# Side-chain substitutions in a minibinder against a MarR family regulator

The target was a DNA-binding MarR family transcriptional regulator from Actinomycetes: MPATFSHTPSTLYMVKQLELAIRAVLDDVLRPYGITAPQYTALTALAARDGLTSAQLARRSFVTPQTMHEQVITLERAGLVSRDKDATNRRILLIHLTPLGRERMRACAGVVSELEGLVEGVMSPEELTAFRDRLERAHQAVAPVARGTAAPTA

The starting design was a helical minibinder of 88 residues: SETEAEVMAEFEEIGRLLKELQALVNESEAQGGGKDPALNRRIERAIRKLERKLRRRHRKASKKHMAHVRLLEAQFENLQKRYARTQQ

A model of the two together, with the target as the first chain:
Amino acid sequence: MPATFSHTPSTLYMVKQLELAIRAVLDDVLRPYGITAPQYTALTALAARDGLTSAQLARRSFVTPQTMHEQVITLERAGLVSRDKDATNRRILLIHLTPLGRERMRACAGVVSELEGLVEGVMSPEELTAFRDRLERAHQAVAPVARGTAAPTA
Amino acid sequence: SETEAEVMAEFEEIGRLLKELQALVNESEAQGGGKDPALNRRIERAIRKLERKLRRRHRKASKKHMAHVRLLEAQFENLQKRYARTQQ
């Protein structure tokens, strides 16, 4: 049995610590670009898939629908996103990344890449591959349970 | 004083040099370290260049950009530690 401190952090706590540290650094380096880490996450989600509802964006950004509503208003006032009615259901507003929003994401891509490099730079390429695999597998095990309908999909 | 564009260009160059250094350190580790004088010379040259550029950036950086400088310095420091381990 290995000798450890009686307060060795759990895996869940370690993941939380890493996420919070990454968020803090991201907030600091993004400040010159006028966006926060949660806003960057939302913009990243829109860059990956444009035309999301506020609820969809909230889920992808790990915030409540009310928080996302406030963020969308702020981002729209800054000209980084726009809202348009869905062509197939005009009661639904879809959020789009504007050309200015795309430019802003491109402008800060370098510093975000540097943060990625800091995390990756503590391990060899083989270790990084294994780390990513383990993260992906853990996420796939937990995410269905979090959705509350995660009985094994038939 | 420096323009914003000049500052951003230097950040991009330092980032490129860090990726280059990381690749060289990865190669050193894959070889078991310490055995390839040509590789060691390339790594040490890259380290000296990055040290000069980062020192300059730290001195000249406005408050606006200091977080970015610290991020690059942290990345560099980690790579130096990894390289030092290959030389033991």
């Amino acid at each position: 049995m290995p000798a450890t401190f009686s307060h060795t952090p759990s895996t869940l706590y370690m993941v939380k610590q890493l996420e919070l540290a990454i968020r803090a650094v991201l907030d600091d380096v993004l400040r010159p670009y006028g966006i926060t880490a949660p806003q960057y996450t939302a913009l990243t989600a829109l860059a990956a898939r444009d035309g999301l509802t506020s609820a969809q964006l909230a889920r992808r950004s790990f915030v409540t629908p009310q928080t996302m509503h406030e963020q969308v208003i702020t981002l729209e006032r800054a000209g980084l996103v726009s809202r348009d009615k869905d062509a197939t259901n005009r009661r639904i507003l879809l959020i789009h990344l504007t050309p200015l929003g795309r430019e802003r994401m491109r402008a800060c891509a370098g510093v975000v890449s540097e943060l990625e490099g800091l995390v990756e730079g503590v391990m060899s390429p083989e270790e990084l591959t294994a780390f990513r695999d383990r993260l992906e597998r853990a996420h796939q095990a937990v995410a269905p349970v979090a959705r509350g309908t995660a009985a094994p999909t038939a | 004083s420096e323009t914003e564009a000049e500052v951003m260009a230097e950040f991009e160059e330092i980032g490129r040099l860090l990726k280059e250094l990381q690749a060289l350190v990865n190669e050193s580790e894959a070889q078991g370290g310490g055995k390839d004088p040509a590789l060691n010379r390339r790594i040490e040259r890259a380290i000296r260049k990055l040290e000069r550029k980062l020192r300059r950036r730290h001195r000249k950086a406005s408050k606006k950009h200091m977080a970015h400088v610290r991020l690059l310095e942290a990345q560099f420091e980690n790579l130096q530690k990894r390289y030092a381990r290959t030389q033991q």

The site on the target was largely helical. One stretch presented Asp28, Val29 and Pro32. Another ran from Val111 to Pro125, mixing hydrophobic residues such as Leu115 and Leu118 with the acidic Glu114 and Glu120, and including a short loop at Val122 to Ser124. The binder laid its third helix across both stretches, with its first helix alongside.

All structures and effects on binding described here came from computation, and none was measured in an experiment. Each variant was built on, and compared with, the best design up to that point, called the incumbent.

## Q75L

Q75L left predicted affinity essentially unchanged. In the binder's third helix, Gln75 had hydrogen-bonded to the target's Glu114, including its backbone, and rested against Gly117 and Leu118. Leucine gave up the hydrogen bonds but lay against all of these residues, so nonpolar contact may have made up the difference. Elsewhere, the binder's His65 reached the target's Pro32, while its Asn26 left Pro125 and its Arg82 lost a bond to Met123. The starting design remained the incumbent.

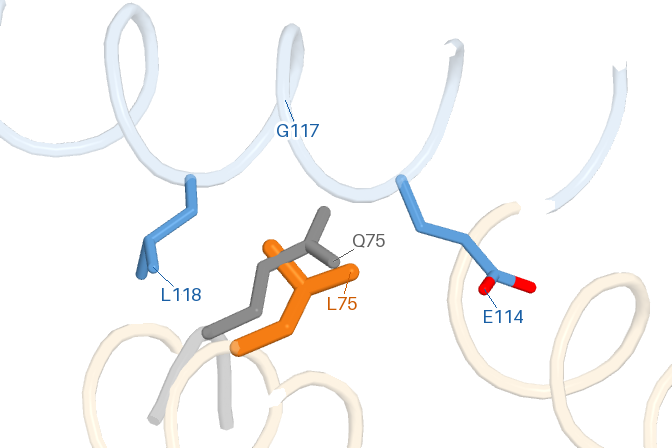
Q75L beside the target's Glu114, Gly117 and Leu118, with the old side chain in gray, the new one in orange and target residues in blue. Here and below, any dashes link polar atoms that lie close in one sampled model; a bond that most other predictions lack is treated as absent in the text.

## H68R

Predicted affinity rose with H68R. Histidine at this third-helix position had leaned on the target's Val111. Arginine preserved that contact and added a salt bridge to Glu114. Its aliphatic stem and positively charged tip probably suited a surface where a hydrophobic residue sat near a carboxylate. The variant became the incumbent.

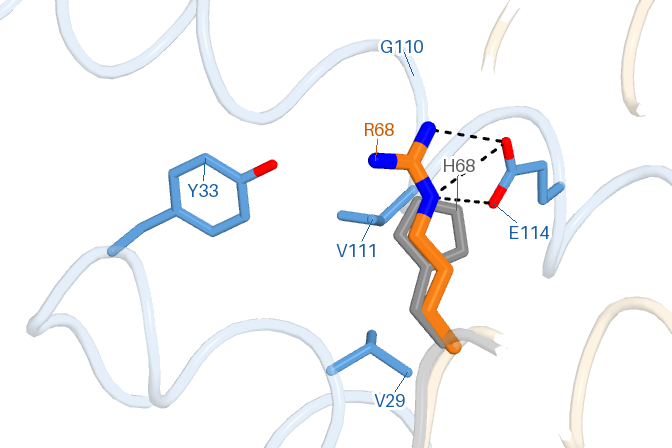
H68R with the target's Val29, Tyr33, Gly110, Val111 and Glu114.

## K19T

K19T made no appreciable difference to predicted affinity. Lys19, in the binder's first helix, had hydrogen-bonded to the target's Ser113, whereas the shorter threonine made no lasting contact. The bond apparently contributed little, as is common where water can replace either partner. Lysine was retained.

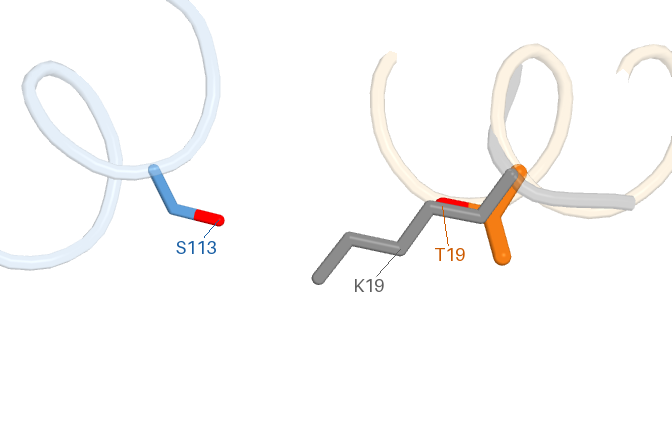
K19T near the target's Ser113.

## F11Y and L72F

When F11Y and L72F were combined, predicted affinity fell. Position 11, in the binder's first helix, only grazed the target's Glu114 as either phenylalanine or tyrosine. Position 72, in the third helix, lay against Glu114 before and after, and the binder's His65 gained contact with the target's Pro32. These contacts did not explain the decline, which could not be assigned to either substitution. Both were discarded.

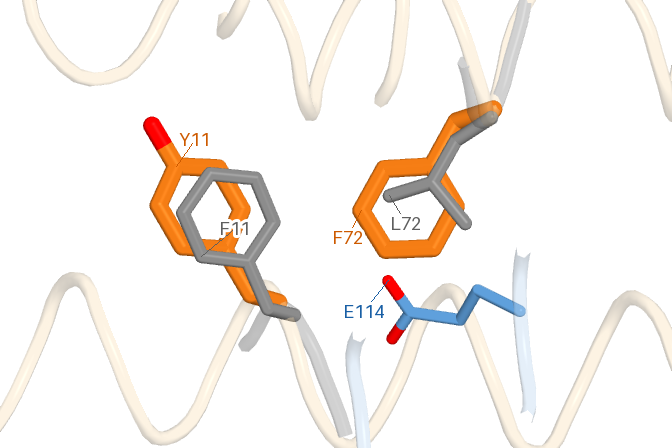
F11Y and L72F around the target's Glu114.

## A67R and R82D

The pairing of A67R with R82D sent predicted affinity down sharply, and the complex could no longer be modelled with confidence. In the binder's third helix, Ala67 had fitted against the target's Asp28 and Val29, while Arg82 had hydrogen-bonded to the backbone of Gly121 and Met123 and rested on Val122. Arginine may have been too bulky for the alanine's place, and aspartate cannot normally donate hydrogen bonds as arginine does. Either could have been responsible, and neither was kept.

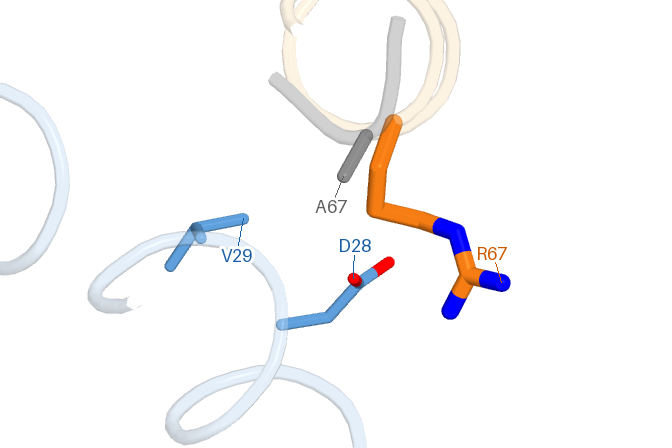
A67R beside the target's Asp28 and Val29.

## R82N

R82N lowered predicted affinity. Asparagine still hydrogen-bonded to the backbone of the target's Gly121, but it lost the bond to Met123 and the contact with Val122. The shorter side chain probably could not span this loop, and nothing new took the place of what was lost. Arg82 stayed.

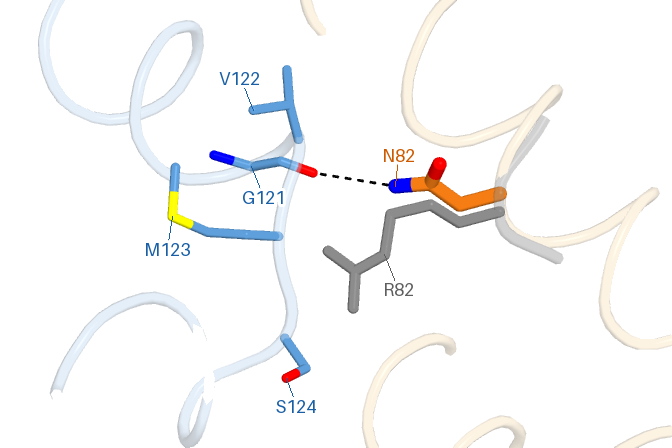
R82N at the target's Gly121, Val122, Met123 and Ser124.

## R82M

With R82M, predicted affinity held about level. Methionine formed none of arginine's hydrogen bonds and only brushed the target's Gly121 and Val122. However, the binder's Gln22 now settled against Gly121 and bonded to its backbone. This may have provided the compensation that the asparagine variant lacked, and it suggested that arginine was not indispensable here. The incumbent stood.

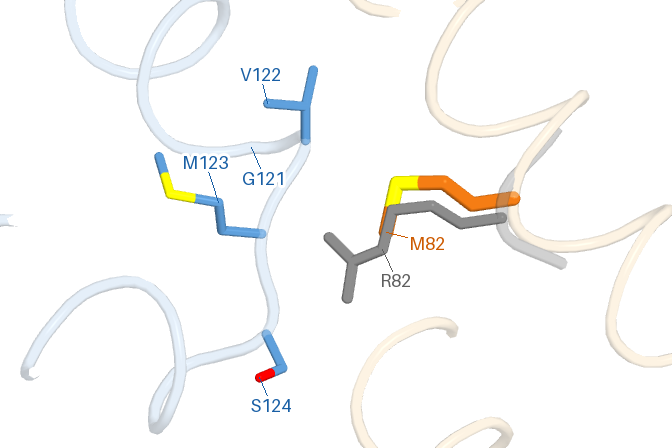
R82M with the target's Gly121, Val122, Met123 and Ser124.

## N26T and R68P

Predicted affinity fell steeply with N26T and R68P, and no reliable binding arrangement emerged. The binder's Asn26, in the first helix, had rested on the target's Pro125, and its Arg68 had engaged Val111 and Glu114. Proline cannot form a salt bridge and, lacking a backbone NH, tends to disrupt helices. That made it a plausible cause, but the threonine could also have contributed. The pair was dropped.

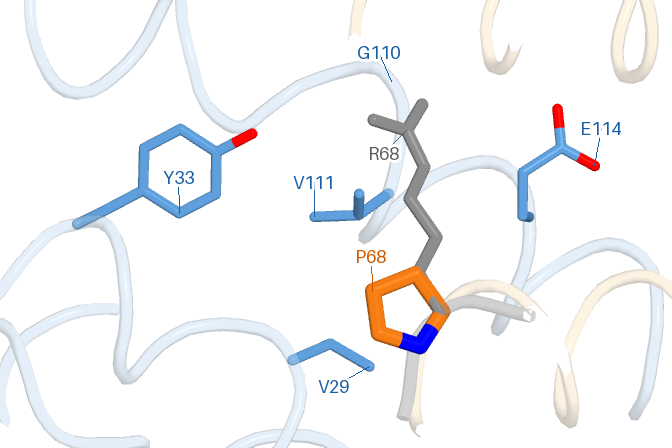
R68P facing the target's Val29, Tyr33, Gly110, Val111 and Glu114.

## V25I and A74Q

V25I and A74Q together raised predicted affinity. Position 25, in the binder's first helix, had no persistent contact with the target as valine or isoleucine. At position 74, in the third helix, glutamine lay against the target's Leu118 as alanine had. The longer side chain might have covered more of that leucine, or isoleucine might have improved the binder's own packing, but the contacts did not settle the question. Both substitutions entered the incumbent.

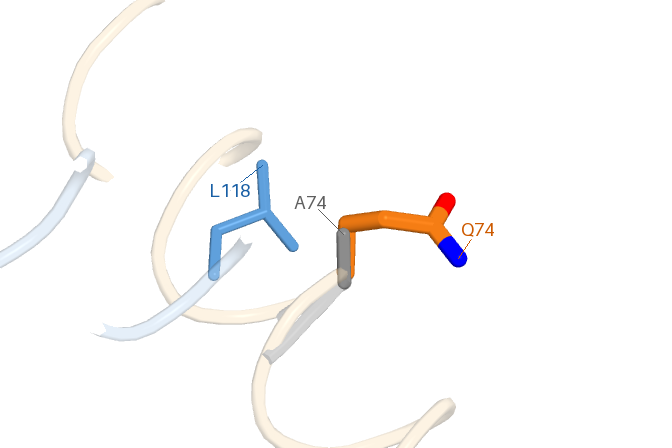
A74Q against the target's Leu118.

## Q22R

Q22R brought a rise in predicted affinity. From the binder's first helix, Gln22 had only skimmed the target's Gly117, Glu120 and Gly121. Arginine lay against Glu120 and Gly121 and formed a salt bridge with Glu120, while the binder's Gln75 gained a hydrogen bond to the backbone of Glu114. As at position 68, a long cationic side chain appeared to benefit from a carboxylate within reach. Arg22 was carried forward.

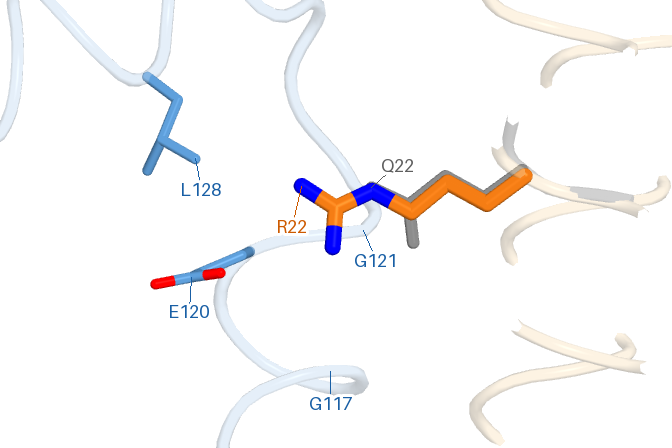
Q22R with the target's Gly117, Glu120, Gly121 and Leu128.

## R85K

Predicted affinity scarcely moved with R85K. Near the end of the binder's third helix, neither arginine nor lysine kept in contact with the target. The exchange conserved the positive charge and left the interface little to respond to. It was not adopted.

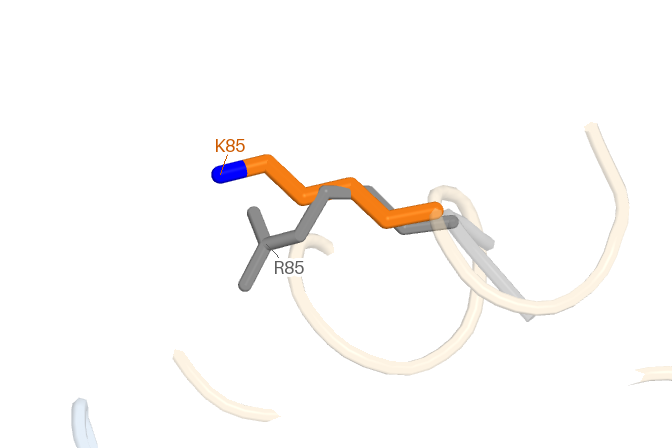
R85K, with no target residue close enough to be drawn.

## K64Q and A67Q

A fall in predicted affinity followed K64Q and A67Q, both in the binder's third helix. Position 64 made only glancing contact with the target's Pro32 before and after. Gln67 still met Asp28 but lost alanine's contact with Val29. A small side chain may have let the helix sit closer here, although removal of the lysine's charge could also have mattered. The incumbent kept Lys64 and Ala67.

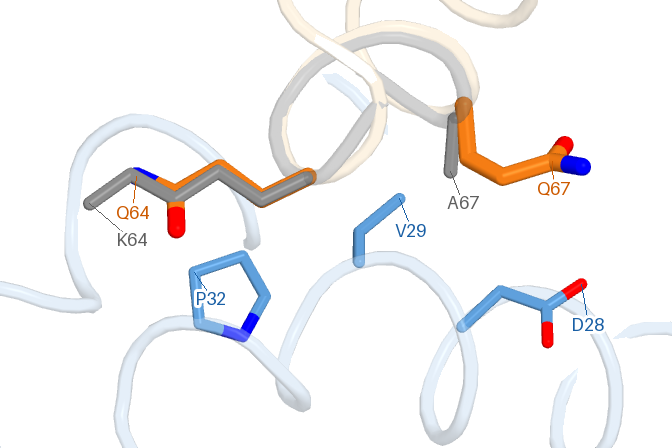
K64Q and A67Q beside the target's Asp28, Val29 and Pro32.

## K19R and K63P

K19R with K63P left predicted affinity much as it was. The binder's Arg19 only grazed the target's Ser113, where lysine had made a hydrogen bond, again suggesting that this bond was dispensable. Position 63, in the third helix, had no stable target contact as lysine or proline. The model thus tolerated a helical proline at this position, but neither substitution was retained.

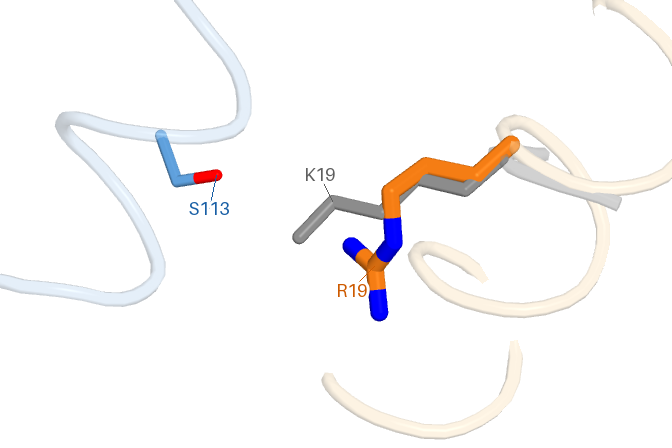
K19R next to the target's Ser113.

## E77A

E77A was neutral for predicted affinity. Although position 77 belonged to the binder's third helix, neither glutamate nor alanine engaged the target consistently. The target's site was acidic, yet removing this negative charge brought no evident advantage, presumably because it lay too far away. The incumbent was unchanged.

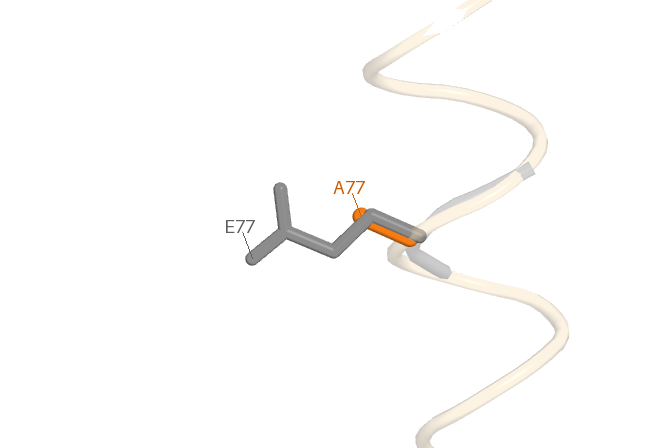
E77A, with no target residue near enough to be shown.

## E10D and Q75L

With E10D and Q75L, predicted affinity rose. Position 10, in the binder's first helix, made no sustained target contact as either acid. Leu75 gave up glutamine's hydrogen bond to the backbone of the target's Glu114 and remained against Gly117 and Leu118, a nonpolar surface plausibly suited to leucine.

Q75L alone had been neutral in the starting design, where it came with losses at the binder's Asn26 and Arg82 that did not recur here. The gain could therefore have reflected the intervening substitutions, an indirect effect of Asp10, or both. The variant became the incumbent.

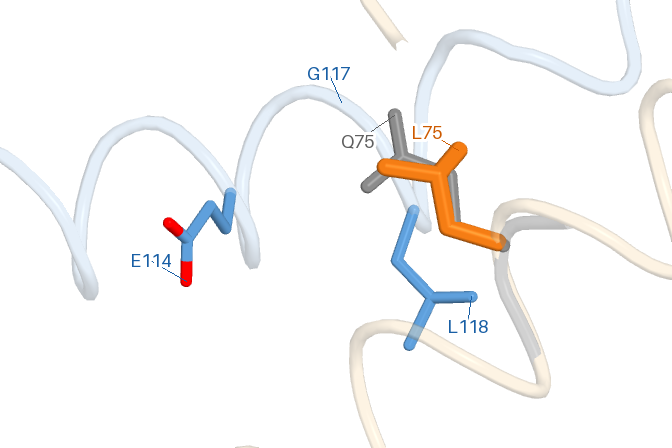
Q75L with the target's Glu114, Gly117 and Leu118.

## R68L

R68L caused a large drop in predicted affinity. Leucine maintained contact with the target's Val111 but could not form the salt bridge to Glu114, and the binder's Ala67 also came away from Val29. Together with the earlier gain over histidine, this implied that covering Val111 was not enough and that the charge pair helped seat the helix. Arg68 remained.

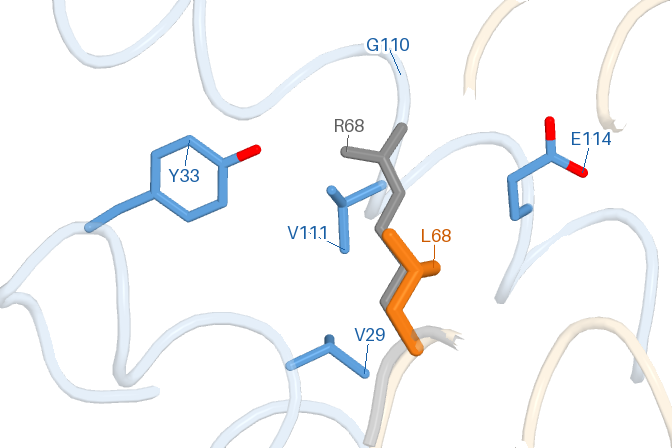
R68L with the target's Val29, Tyr33, Gly110, Val111 and Glu114.

## N26L

Predicted affinity dropped substantially with N26L. Although more hydrophobic than asparagine, leucine did not maintain contact with the target's Pro125. The binder's Asn78 and Arg82 also lost their packing against Val122, while its His65 gained contact with Pro32 at the other end of the site. This pattern suggested that the binder had shifted away from the loop. Asn26 was retained.

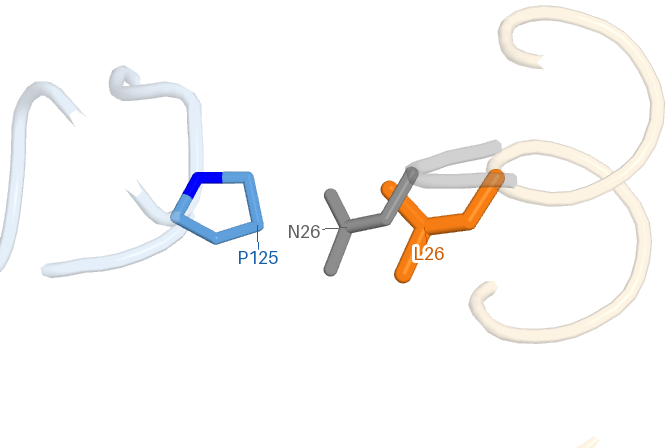
N26L near the target's Pro125.

## N78D

N78D produced no clear change in predicted affinity. In the binder's third helix, aspartate rested against the target's Val122 just as asparagine had. The two side chains are nearly the same shape, which seemed to matter more here than charge. The incumbent kept Asn78.

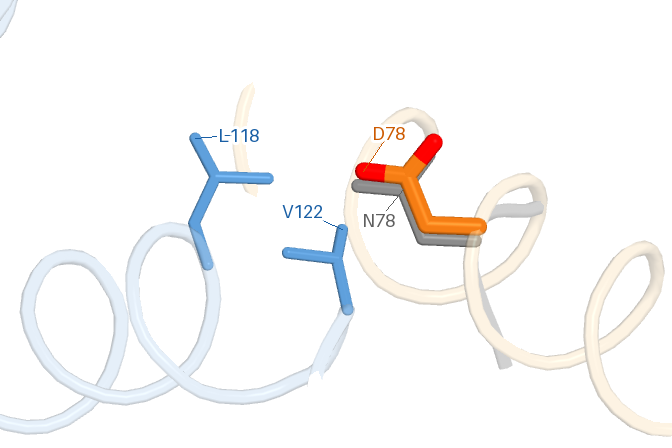
N78D beside the target's Leu118 and Val122.

## The final design

The best design overall carried E10D, Q22R, V25I, H68R, A74Q and Q75L. Its predicted affinity was far above that of the starting design, and its interface was modelled with confidence.

Its sequence was: SETEAEVMADFEEIGRLLKELRALINESEAQGGGKDPALNRRIERAIRKLERKLRRRHRKASKKHMARVRLLEQLFENLQKRYARTQQ

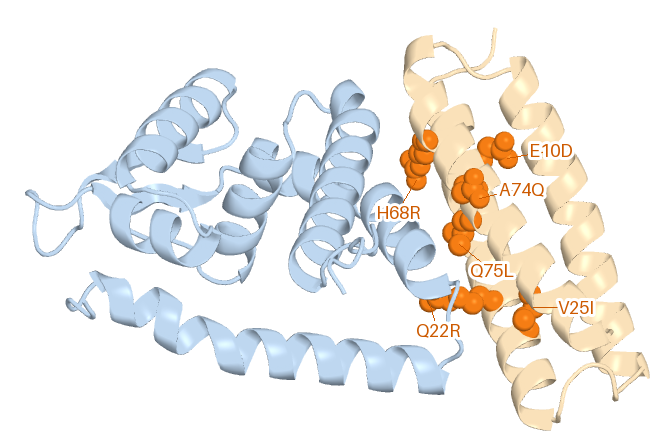
The whole final complex, with the target in pale blue, the binder in pale orange and the side chains that differ from the start as orange spheres.

## What the target wanted from a binder

The predictions favored long, positively charged side chains within reach of the target's glutamates. The clearest cases were the binder's Arg68, which covered Val111 and paired with Glu114, and Arg22, which paired with Glu120 when introduced, although that salt bridge was not among the final model's steady contacts.

The binder's third helix supplied most of the packing. Leu71, never varied, lay against the target's Glu114, Leu115 and Leu118, with the binder's Leu72 also on Glu114 and its Gln74 and Leu75 also on Leu118. Gln74 and Leu75 were each favored only as part of a pair. At one end of the site, the small Ala67 fitted against the target's Asp28 and Val29. At the other, the predictions favored keeping Asn26 against the target's Pro125 and a long side chain at position 82, where arginine bonded to the loop backbone and methionine was tolerated. Binder positions 19, 63, 77, 78 and 85 accepted the replacements tried, with no evident benefit.

The predictions argued against leucine at binder position 26 or 68 and asparagine at 82. Larger residues at 67, aspartate at 82, proline at 68 and the F11Y and L72F combination also warranted caution, though each was seen only in a double substitution. Extra hydrophobicity was not favored for its own sake, and a side chain's reach, charge and fit had to match the particular surface it faced.